Side-chain choices for a nanobody on a bacterial immunoglobulin-like domain

The target is an immunoglobulin-like domain of a Brevibacillus spore germination protein. Its site poses a mixed chemical problem. Strand residues F49, F84, I86 and M93 offer greasy surface, T33 and Q35 offer polar groups, and E31, E47 and E89 bring negative charge. A binder has to satisfy all three at once. The binder here is a nanobody, which reaches the site through its three loops, CDR1, CDR2 and CDR3. Residues are numbered sequentially along each chain as shown, not by an antibody scheme.

Both the structures and the effects below are computed, by comparing a prediction model's interface scores, and none is measured.

Target: MKEDSQQAFRDVKVAESTVTYTVTGKASVFEGTYQYAVKQNGKVVAEGFGTASKGGPEWGTFTQKITIPSSKLTKNQPLTVELFEIDQESGEMKNKMVLPLK
Starting nanobody: QVQLQESGGGLVQAGGSLRLSCAASGNILRVLRMGWYRQAPGKERELVAGISYLGSAKYADSVKGRFTISRDNAKNTVYLQMNSLKPEDTAVYYCAVLVLLRGLAGQSRRYWGQGTQVTVSS

Backbone model:
């Protein structure tokens, strides 16, 4: 055991800098393209796009890695992810799915 | 917060070519369908060509084989290459884009350019 370092540190803090989720599944969406949004307390904290292995009407697989800066999150509050597509002709959101994240 | 910059119109003789450009800028998450419409005097605005985010194109029958739509997603820019122009192609050409805005969870808005005159002389 080393005893010479017992008083070398002061005001030390450890903080998580990012949180990462992996969302997997199958999708049947136009051109295989879906959008995601992660929300907390109604606020979008992450968003982006992903691509399934096949476009609709076929079902493709997808893997979506979502990394969120911890500074955008409130501790001990629910997070959700929304998966959906936007109709490129009308602009309407379609096929929305909402899932809890931990 | 979105601006469209159109260019490339003008006067050209029949059989000639023009290339239209339209670039979108601003608080853009992604530009979805982009396209070109045209309106001749006394006529309704009509679709000329449209292109999806991944490049699936549609054309009016009157321009098939003569016009080519393309896009550069890194620049949020759509192009219309117009070859073998005819006097009946004379119109004001409007860029139209469907935009997803940042932070709005899939809410979209359609934007229109101010229009670019194309005149084809015989």
């Amino acid at each position: 055991m080393k005893e010479d370092s017992q008083q070398a540190f002061r005001d030390v803090k450890v903080a998580e800098s990012t949180v990462t989720y992996t969302v997997t599944g199958k999708a049947s969406v136009f051109e295989g393209t879906y959008q995601y949004a992660v929300k907390q307390n109604g606020k979008v904290v992450a968003e982006g796009f992903g691509t399934a292995s096949k476009g609709g009407p076929e079902w493709g697989t997808f893997t979506q890695k979502i990394t969120i800066p911890s500074s955008k999150l409130t501790k001990n509050q629910p997070l959700t992810v929304e998966l959906f597509e936007i109709d490129q002709e009308s602009g309407e959101m379609k096929n929305k799915m909402v899932l809890p994240l931990k | 917060q979105v601006q469209l910059q159109e260019s490339g119109g003008g006067l050209v003789q029949a059989g000639g070519s023009l290339r239209l450009s339209c670039a979108a800028s601003g608080n853009i998450l992604r530009v979805l369908r982009m396209g070109w419409y045209r309106q001749a005097p006394g006529k309704e605005r009509e679709l000329v060509a449209g292109i999806s985010y991944l490049g699936s194109a549609k054309y009016a029958d009157s321009v098939k084989g003569r016009f080519t739509i393309s896009r550069d997603n890194a620049k949020n820019t759509v192009y219309l290459q117009m070859n073998s122009l005819k006097p009946e192609d004379t119109a004001v050409y409007y860029c139209a884009v469907l935009v997803l805005l940042r932070g709005l969870a899939g809410q979209s808005r359609r934007y229109w350019g101010q229009g670019t005159q194309v005149t084809v002389s015989s």

The starting nanobody is the first template. Each step is compared with the current template, and its replacements are kept only if they are predicted to improve it.

1. How is binding affected by R30W in CDR1, S52N and K58H in CDR2, and A105M in CDR3, made together? Very negatively, by prediction, so the template stays as it is. In the template, R30 packs on target F49, S52 packs on F30 and hydrogen-bonds to E31, K58 forms a salt bridge with E89, and A105 only grazes the target. The model finds no reliable placement for the new version, so its contacts can't be read. One likely factor is K58H, since histidine is mostly uncharged and would pair less well with E89, but the four replacements are not separated.

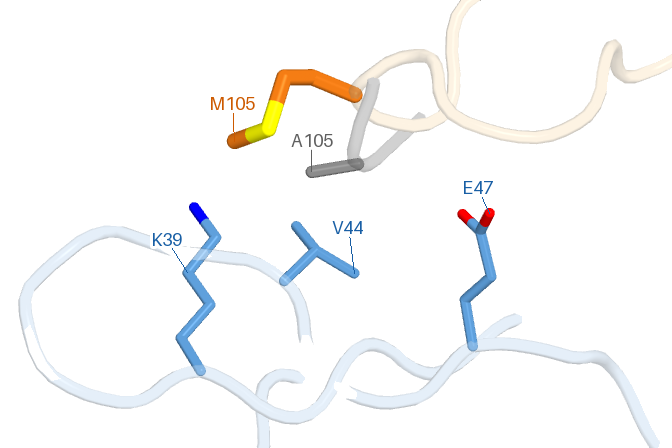
Close-up of A105M, with the old side chain gray, the new one orange and target residues K39, V44 and E47 blue. Only one of the repeated predictions is pictured each time, with dashes for its possible hydrogen bonds; the description keeps to bonds found in a majority of the models.

2. Is there any binding benefit from L32N in CDR1? Yes, a predicted benefit, and N32 enters the template. L32 packs on the target's I86 and Q88. N32 still packs on Q88, and its side chain now hydrogen-bonds to the backbone of I86. Nearby, L100 shifts its packing from F49 to Q35. The gain probably reflects polarity, because asparagine can form a hydrogen bond that leucine's side chain cannot.

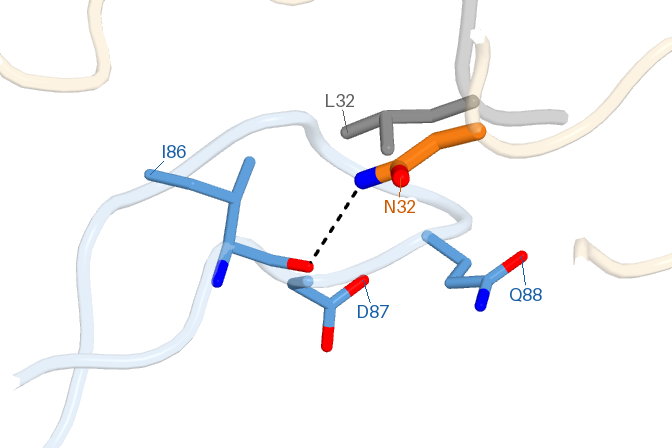
Close-up of L32N with target residues I86, D87 and Q88.

3. Please excuse the basic question, but what do L100T and A105G, both in CDR3, do to affinity for the target? They raise it by a large predicted margin, and both join the template. L100 packs on Q35 and I86; T100 keeps to Q35 and adds a side-chain hydrogen bond to it. N32 now hydrogen-bonds to Q35 as well, giving up its bond to the I86 backbone. Residue 105 grazes the same patch before and after. Threonine's polarity plausibly suits Q35 better than leucine does, though the pair is not split here.

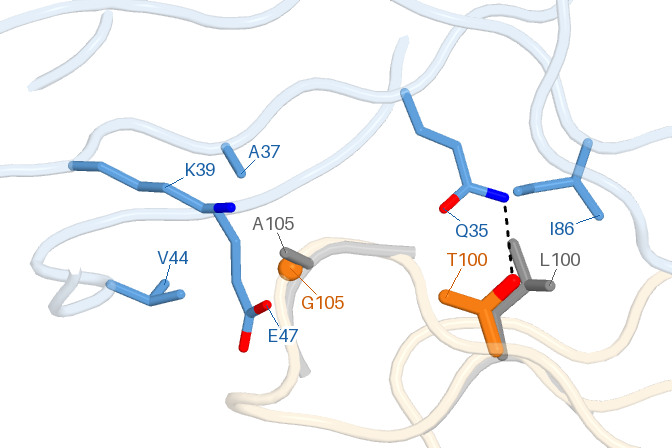
Close-up of A105G and L100T with target residues Q35, A37, K39, V44, E47 and I86.

4. How is binding affected by Y53W in CDR2? It isn't, really, according to the prediction, and Y53 stays in the template. Y53 packs on the target's T33, and its backbone hydrogen-bonds to Q88. W53 keeps both contacts and adds packing on F49. One large aromatic side chain seems able to stand in for another here, and the extra contact brings no clear gain.

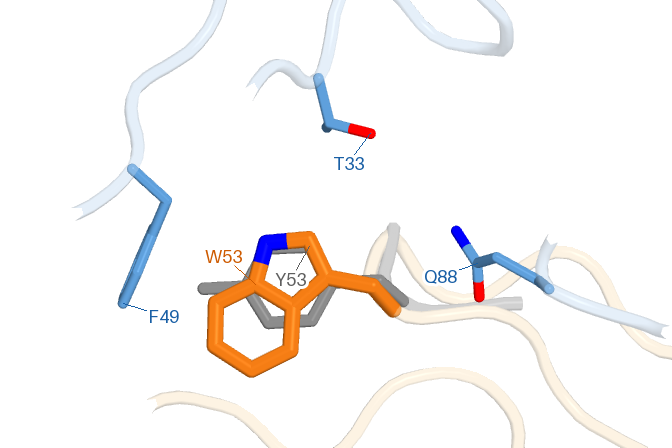
Close-up of Y53W with target residues T33, F49 and Q88.

5. Is there any binding benefit from G105L in CDR3? None; it is predicted to be a serious liability, and G105 remains. The glycine only skims the target. L105 packs on K39 and V44, yet N32 loses its hydrogen bond to Q35. The likely lesson is one of size: a bulky side chain makes contacts of its own at this spot but seems to disturb better ones.

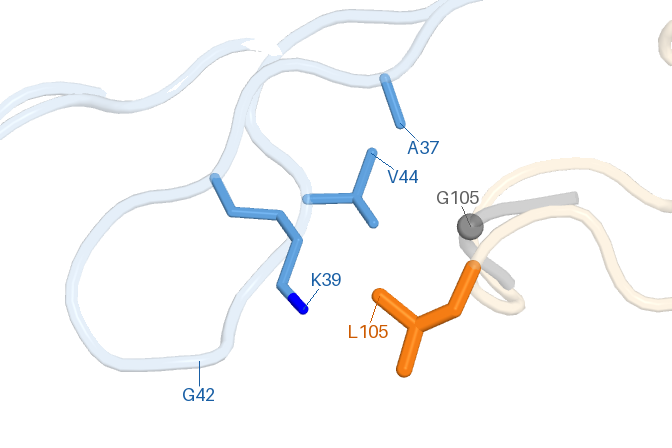
Close-up of G105L with target residues A37, K39, G42 and V44.

6. Please excuse the basic question, but what do R33H in CDR1, Y53E in CDR2, and G103V and L104N in CDR3 do together to affinity? They reduce it greatly in the model, and the template is unchanged. R33 packs on target Q88, bonds to it through its backbone, and forms a salt bridge with E89. Y53 packs on T33 and bonds to Q88 through its backbone, the backbone of G103 bonds to E47, and L104 sits at the fringe. No trustworthy pose emerges for the new version. Weakening the positive charge opposite E89 may contribute, but the blame can't be divided.

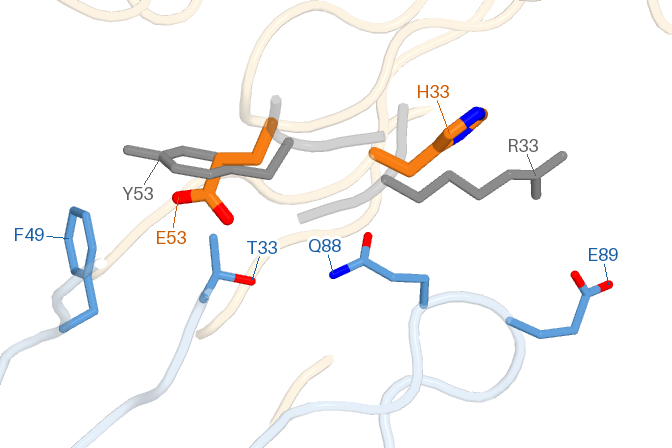
Close-up of Y53E and R33H with target residues T33, F49, Q88 and E89.

7. How is binding affected by L29F and N32L in CDR1, L54M in CDR2 and T100L in CDR3? Very negatively, by prediction, and none is adopted. F29 extends its packing on the target from E47 and G48 to Q35 and F49, and L100 packs on F49 and I86. Against that, N32 and T100 both lose their hydrogen bonds to Q35, M54 loses its backbone bond to E31, and R33 loses its contacts with Q88. Leucine's lack of polarity at 32 and 100 probably matters, although all four replacements arrive together.

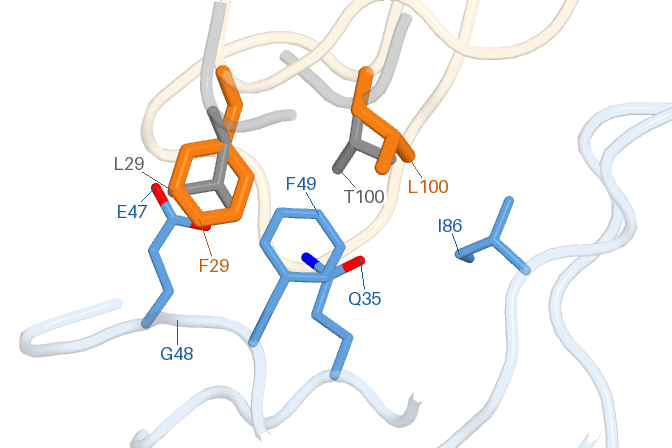
Close-up of L29F and T100L with target residues Q35, E47, G48, F49 and I86.

8. Is there any binding benefit from R30I in CDR1? No benefit and no harm, the model predicts, so R30 stays for now. R30 packs on the target's Q35 and F49, while I30 packs only on F49. Y53 also loses its contacts with T33 and Q88, and S108 gains packing on I86. Arginine's charge has no acidic partner here, which may be why losing it costs little; the contacts alone don't explain why the other losses go unpunished.

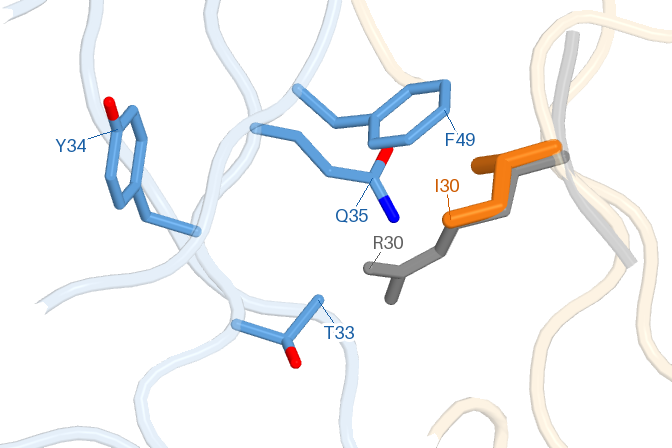
Close-up of R30I with target residues T33, Y34, Q35 and F49.

9. Please excuse the basic question, but what do Y53F and L54K, neighbors in CDR2, do to affinity? They leave it about where it was, by prediction, and the template keeps Y53 and L54. F53 packs on F49 as well as T33 but loses the backbone bond to Q88. K54 keeps everything L54 has: packing on E31 and T33, and a backbone bond to E31. Lysine's long carbon chain can plausibly pack much as leucine does.

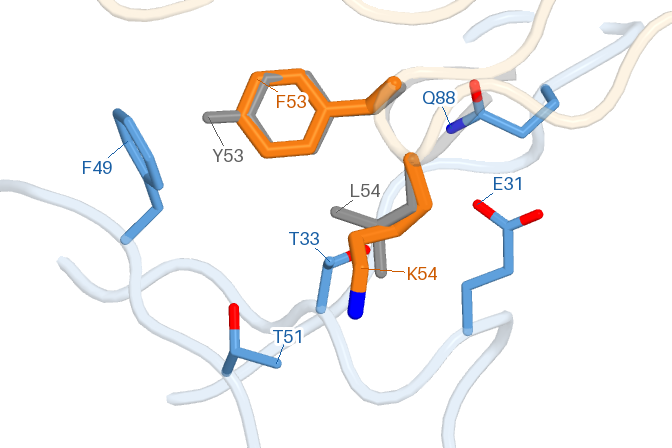
Close-up of L54K and Y53F with target residues E31, T33, F49, T51 and Q88.

10. How is binding affected by S52D and S56K in CDR2 together with L98F and L101M in CDR3? Very negatively in the prediction, and the template holds. S52 hydrogen-bonds to target E31, S56 lies just beside E31, L98 packs on Q88 and G91, and L101 brushes E47. The new version has no dependable pose. Placing aspartate next to E31 sets like charges together, a possible cause among four.

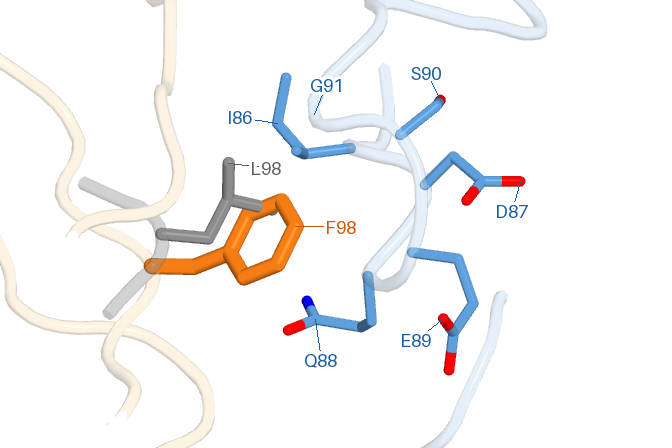
Close-up of L98F with target residues I86, D87, Q88, E89, S90 and G91.

11. Is there any binding benefit from G103P in CDR3? None; the model counts it a heavy liability, and G103 stays. The backbone of G103 hydrogen-bonds to target E47. P103 loses that bond and merely skims V44 and E47, while the backbone of G105 picks up a bond to E47. Proline is far stiffer than glycine, so the loop probably cannot settle as well.

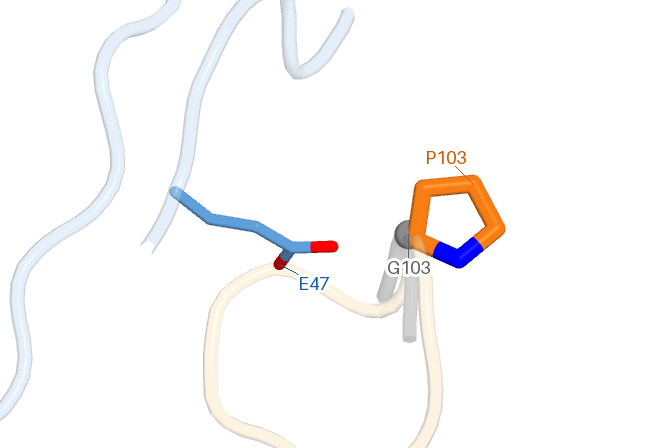
Close-up of G103P with target residue E47.

12. Please excuse the basic question, but what do Y53K in CDR2 and R110D in CDR3 do to affinity? They reduce it greatly, by prediction, and neither is kept. Y53 loses its packing on T33 and its backbone bond to Q88, leaving K53 with only glancing contact. The side chain of R110 hydrogen-bonds to the backbone of E89, whereas D110 has no steady contact. N32 also loses its bond to Q35. Aspartate near the acidic E89 is a likely source of repulsion, but K53 may share the cost.

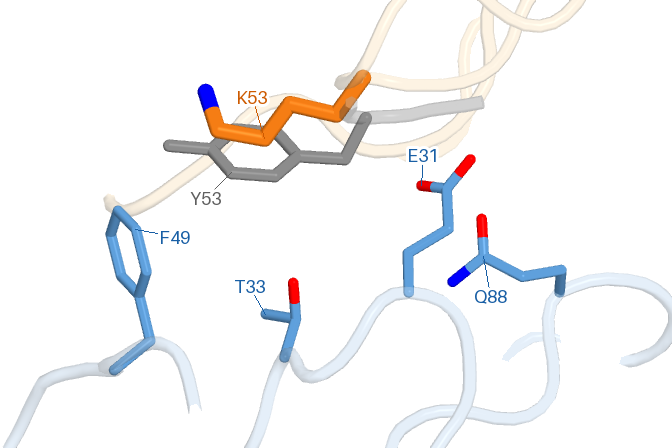
Close-up of Y53K with target residues E31, T33, F49 and Q88.

13. How is binding affected by R30I in CDR1 with S52G, L54K and S56T in CDR2? Positively, the model predicts, and all four enter the template. I30 packs on the target's Q35 and F49, as R30 does. G52 gives up the serine's bond to E31, but T56, where S56 had little contact, packs on F30 and E31 and bonds to E31 through both side chain and backbone. K54 stays against E31, and the backbones of Y53 and G55 now bond there too. Threonine's slightly larger side chain may help it engage this corner. R30I alone made no difference, so the gain probably lies in CDR2 or in the combination.

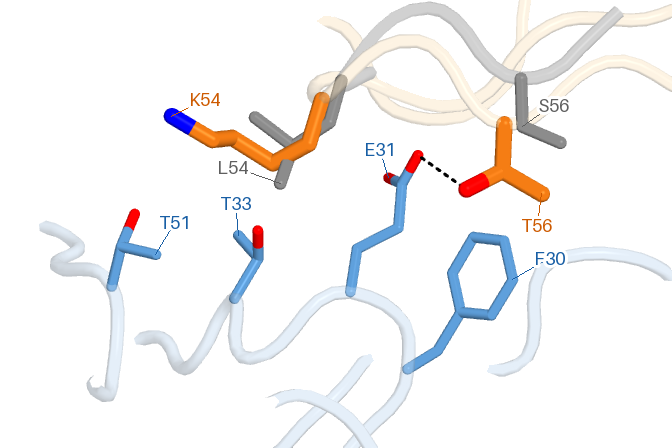
Close-up of L54K and S56T with target residues F30, E31, T33 and T51.

14. Is there any binding benefit from G106A and R110S, both in CDR3? None; together they are a predicted liability, and the template keeps G106 and R110. A106 gains packing on the target's F84, and S108 gains a hydrogen bond to the backbone of G91. S110, however, loses R110's bond to the backbone of E89, and R33 loses its backbone bond to Q88. Serine is much shorter than arginine and probably cannot reach, though G106A is not ruled out as a cause.

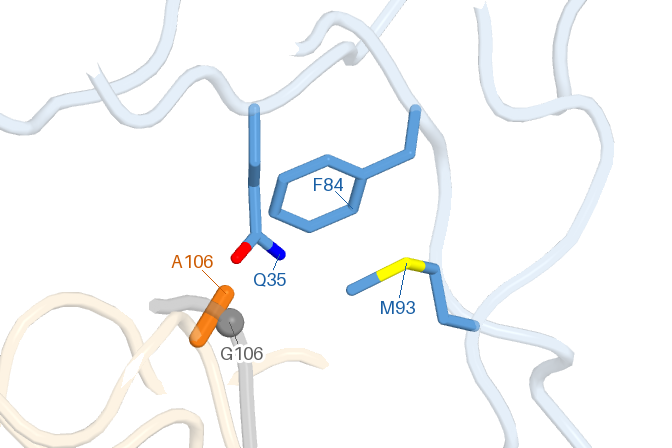
Close-up of G106A with target residues Q35, F84 and M93.

15. Please excuse the basic question, but what does L104Y in CDR3 do to affinity? It leaves it alone, as far as the model can tell, and L104 stays. Leucine and tyrosine both just graze V44 and E47. With so little contact on either side of the change, the side chain's identity probably matters little.

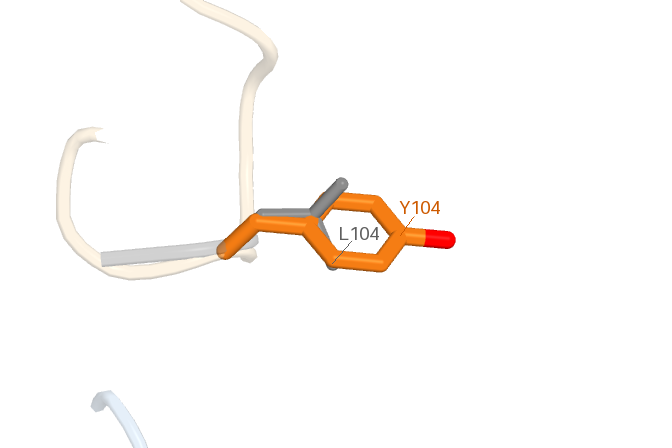
Close-up of L104Y, where no target residue is close enough to be drawn.

16. How is binding affected by G52D in CDR2 with G103I, G105S and R110Q in CDR3? Very negatively, by prediction, and the template is untouched. G52 skims target F30 and E31, G103 bonds to E47 through its backbone, G105 grazes the strands, and R110 bonds to the backbone of E89. No pose of the new version can be trusted. Aspartate beside E31 again puts like charges together, but no single replacement can be held responsible.

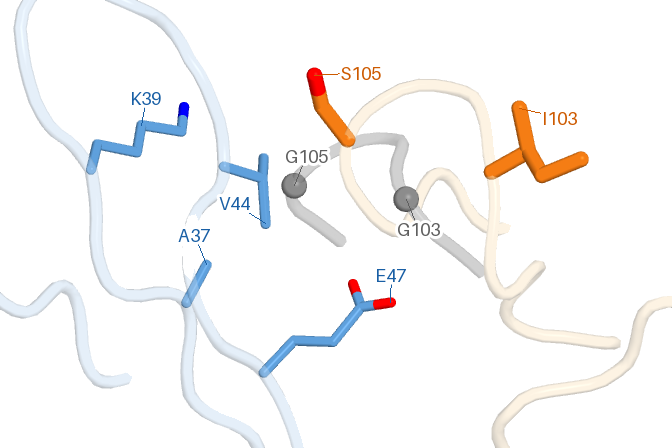
Close-up of G105S and G103I, with the variant laid onto the earlier design's pose, and target residues A37, K39, V44 and E47.

17. Is there any binding benefit from T56I in CDR2 and T100F in CDR3? None; the pair is predicted to be a severe liability, and both threonines stay. I56 still packs on the target's F30 and E31 and keeps the backbone bond to E31, but the side-chain bond is gone. F100 packs on Q35 and F84 and loses its bond to Q35. Both replacements trade a polar side chain for a greasy one, which probably costs more than the added packing returns.

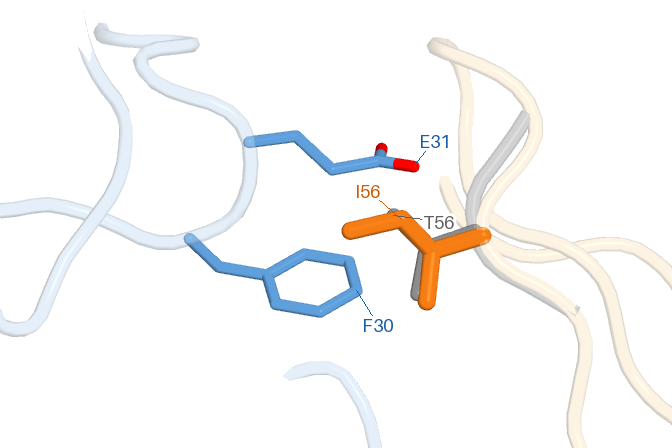
Close-up of T56I with target residues F30 and E31.

The best design is therefore the template from step 13, predicted to be far better than the starting nanobody. It carries R30I, L32N, S52G, L54K, S56T, L100T and A105G.

Final nanobody: QVQLQESGGGLVQAGGSLRLSCAASGNILIVNRMGWYRQAPGKERELVAGIGYKGTAKYADSVKGRFTISRDNAKNTVYLQMNSLKPEDTAVYYCAVLVTLRGLGGQSRRYWGQGTQVTVSS

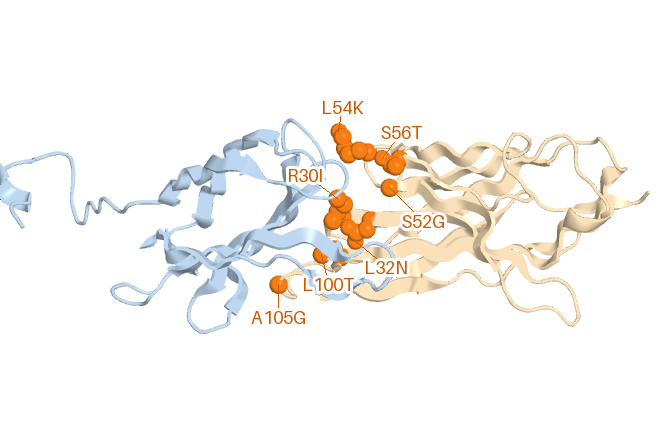
The whole final complex, with the target pale blue, the binder pale orange, and the side chains that differ from the start as orange spheres.

What does this target want from a binder? At its center, the predictions favor small polar side chains at 32 and 100, where N32 and T100 both bond to Q35; greasy replacements at 100 fared badly each time they were tried, though always in company. At the E31 corner they favor T56, with K54 well tolerated beside it. Aspartate at 52 appears only in failing groups, so it is best avoided, with some doubt.

Around E89, positive charge makes sense: R33 and K58 form salt bridges, and R110 holds the backbone. Every version that replaced one of these was predicted to be worse, but never in isolation. In CDR3, G103 should stay flexible and 105 should stay small, since proline at 103 and leucine at 105 each did great harm alone. Position 53 accepts tryptophan, and phenylalanine too in the one pair tested, so an aromatic is the safer choice. Position 30 tolerates isoleucine, and 104 seems free to vary between leucine and tyrosine. The broad lesson is that added packing does not pay, in these predictions, when it costs the hydrogen bonds to Q35, E31 or E47.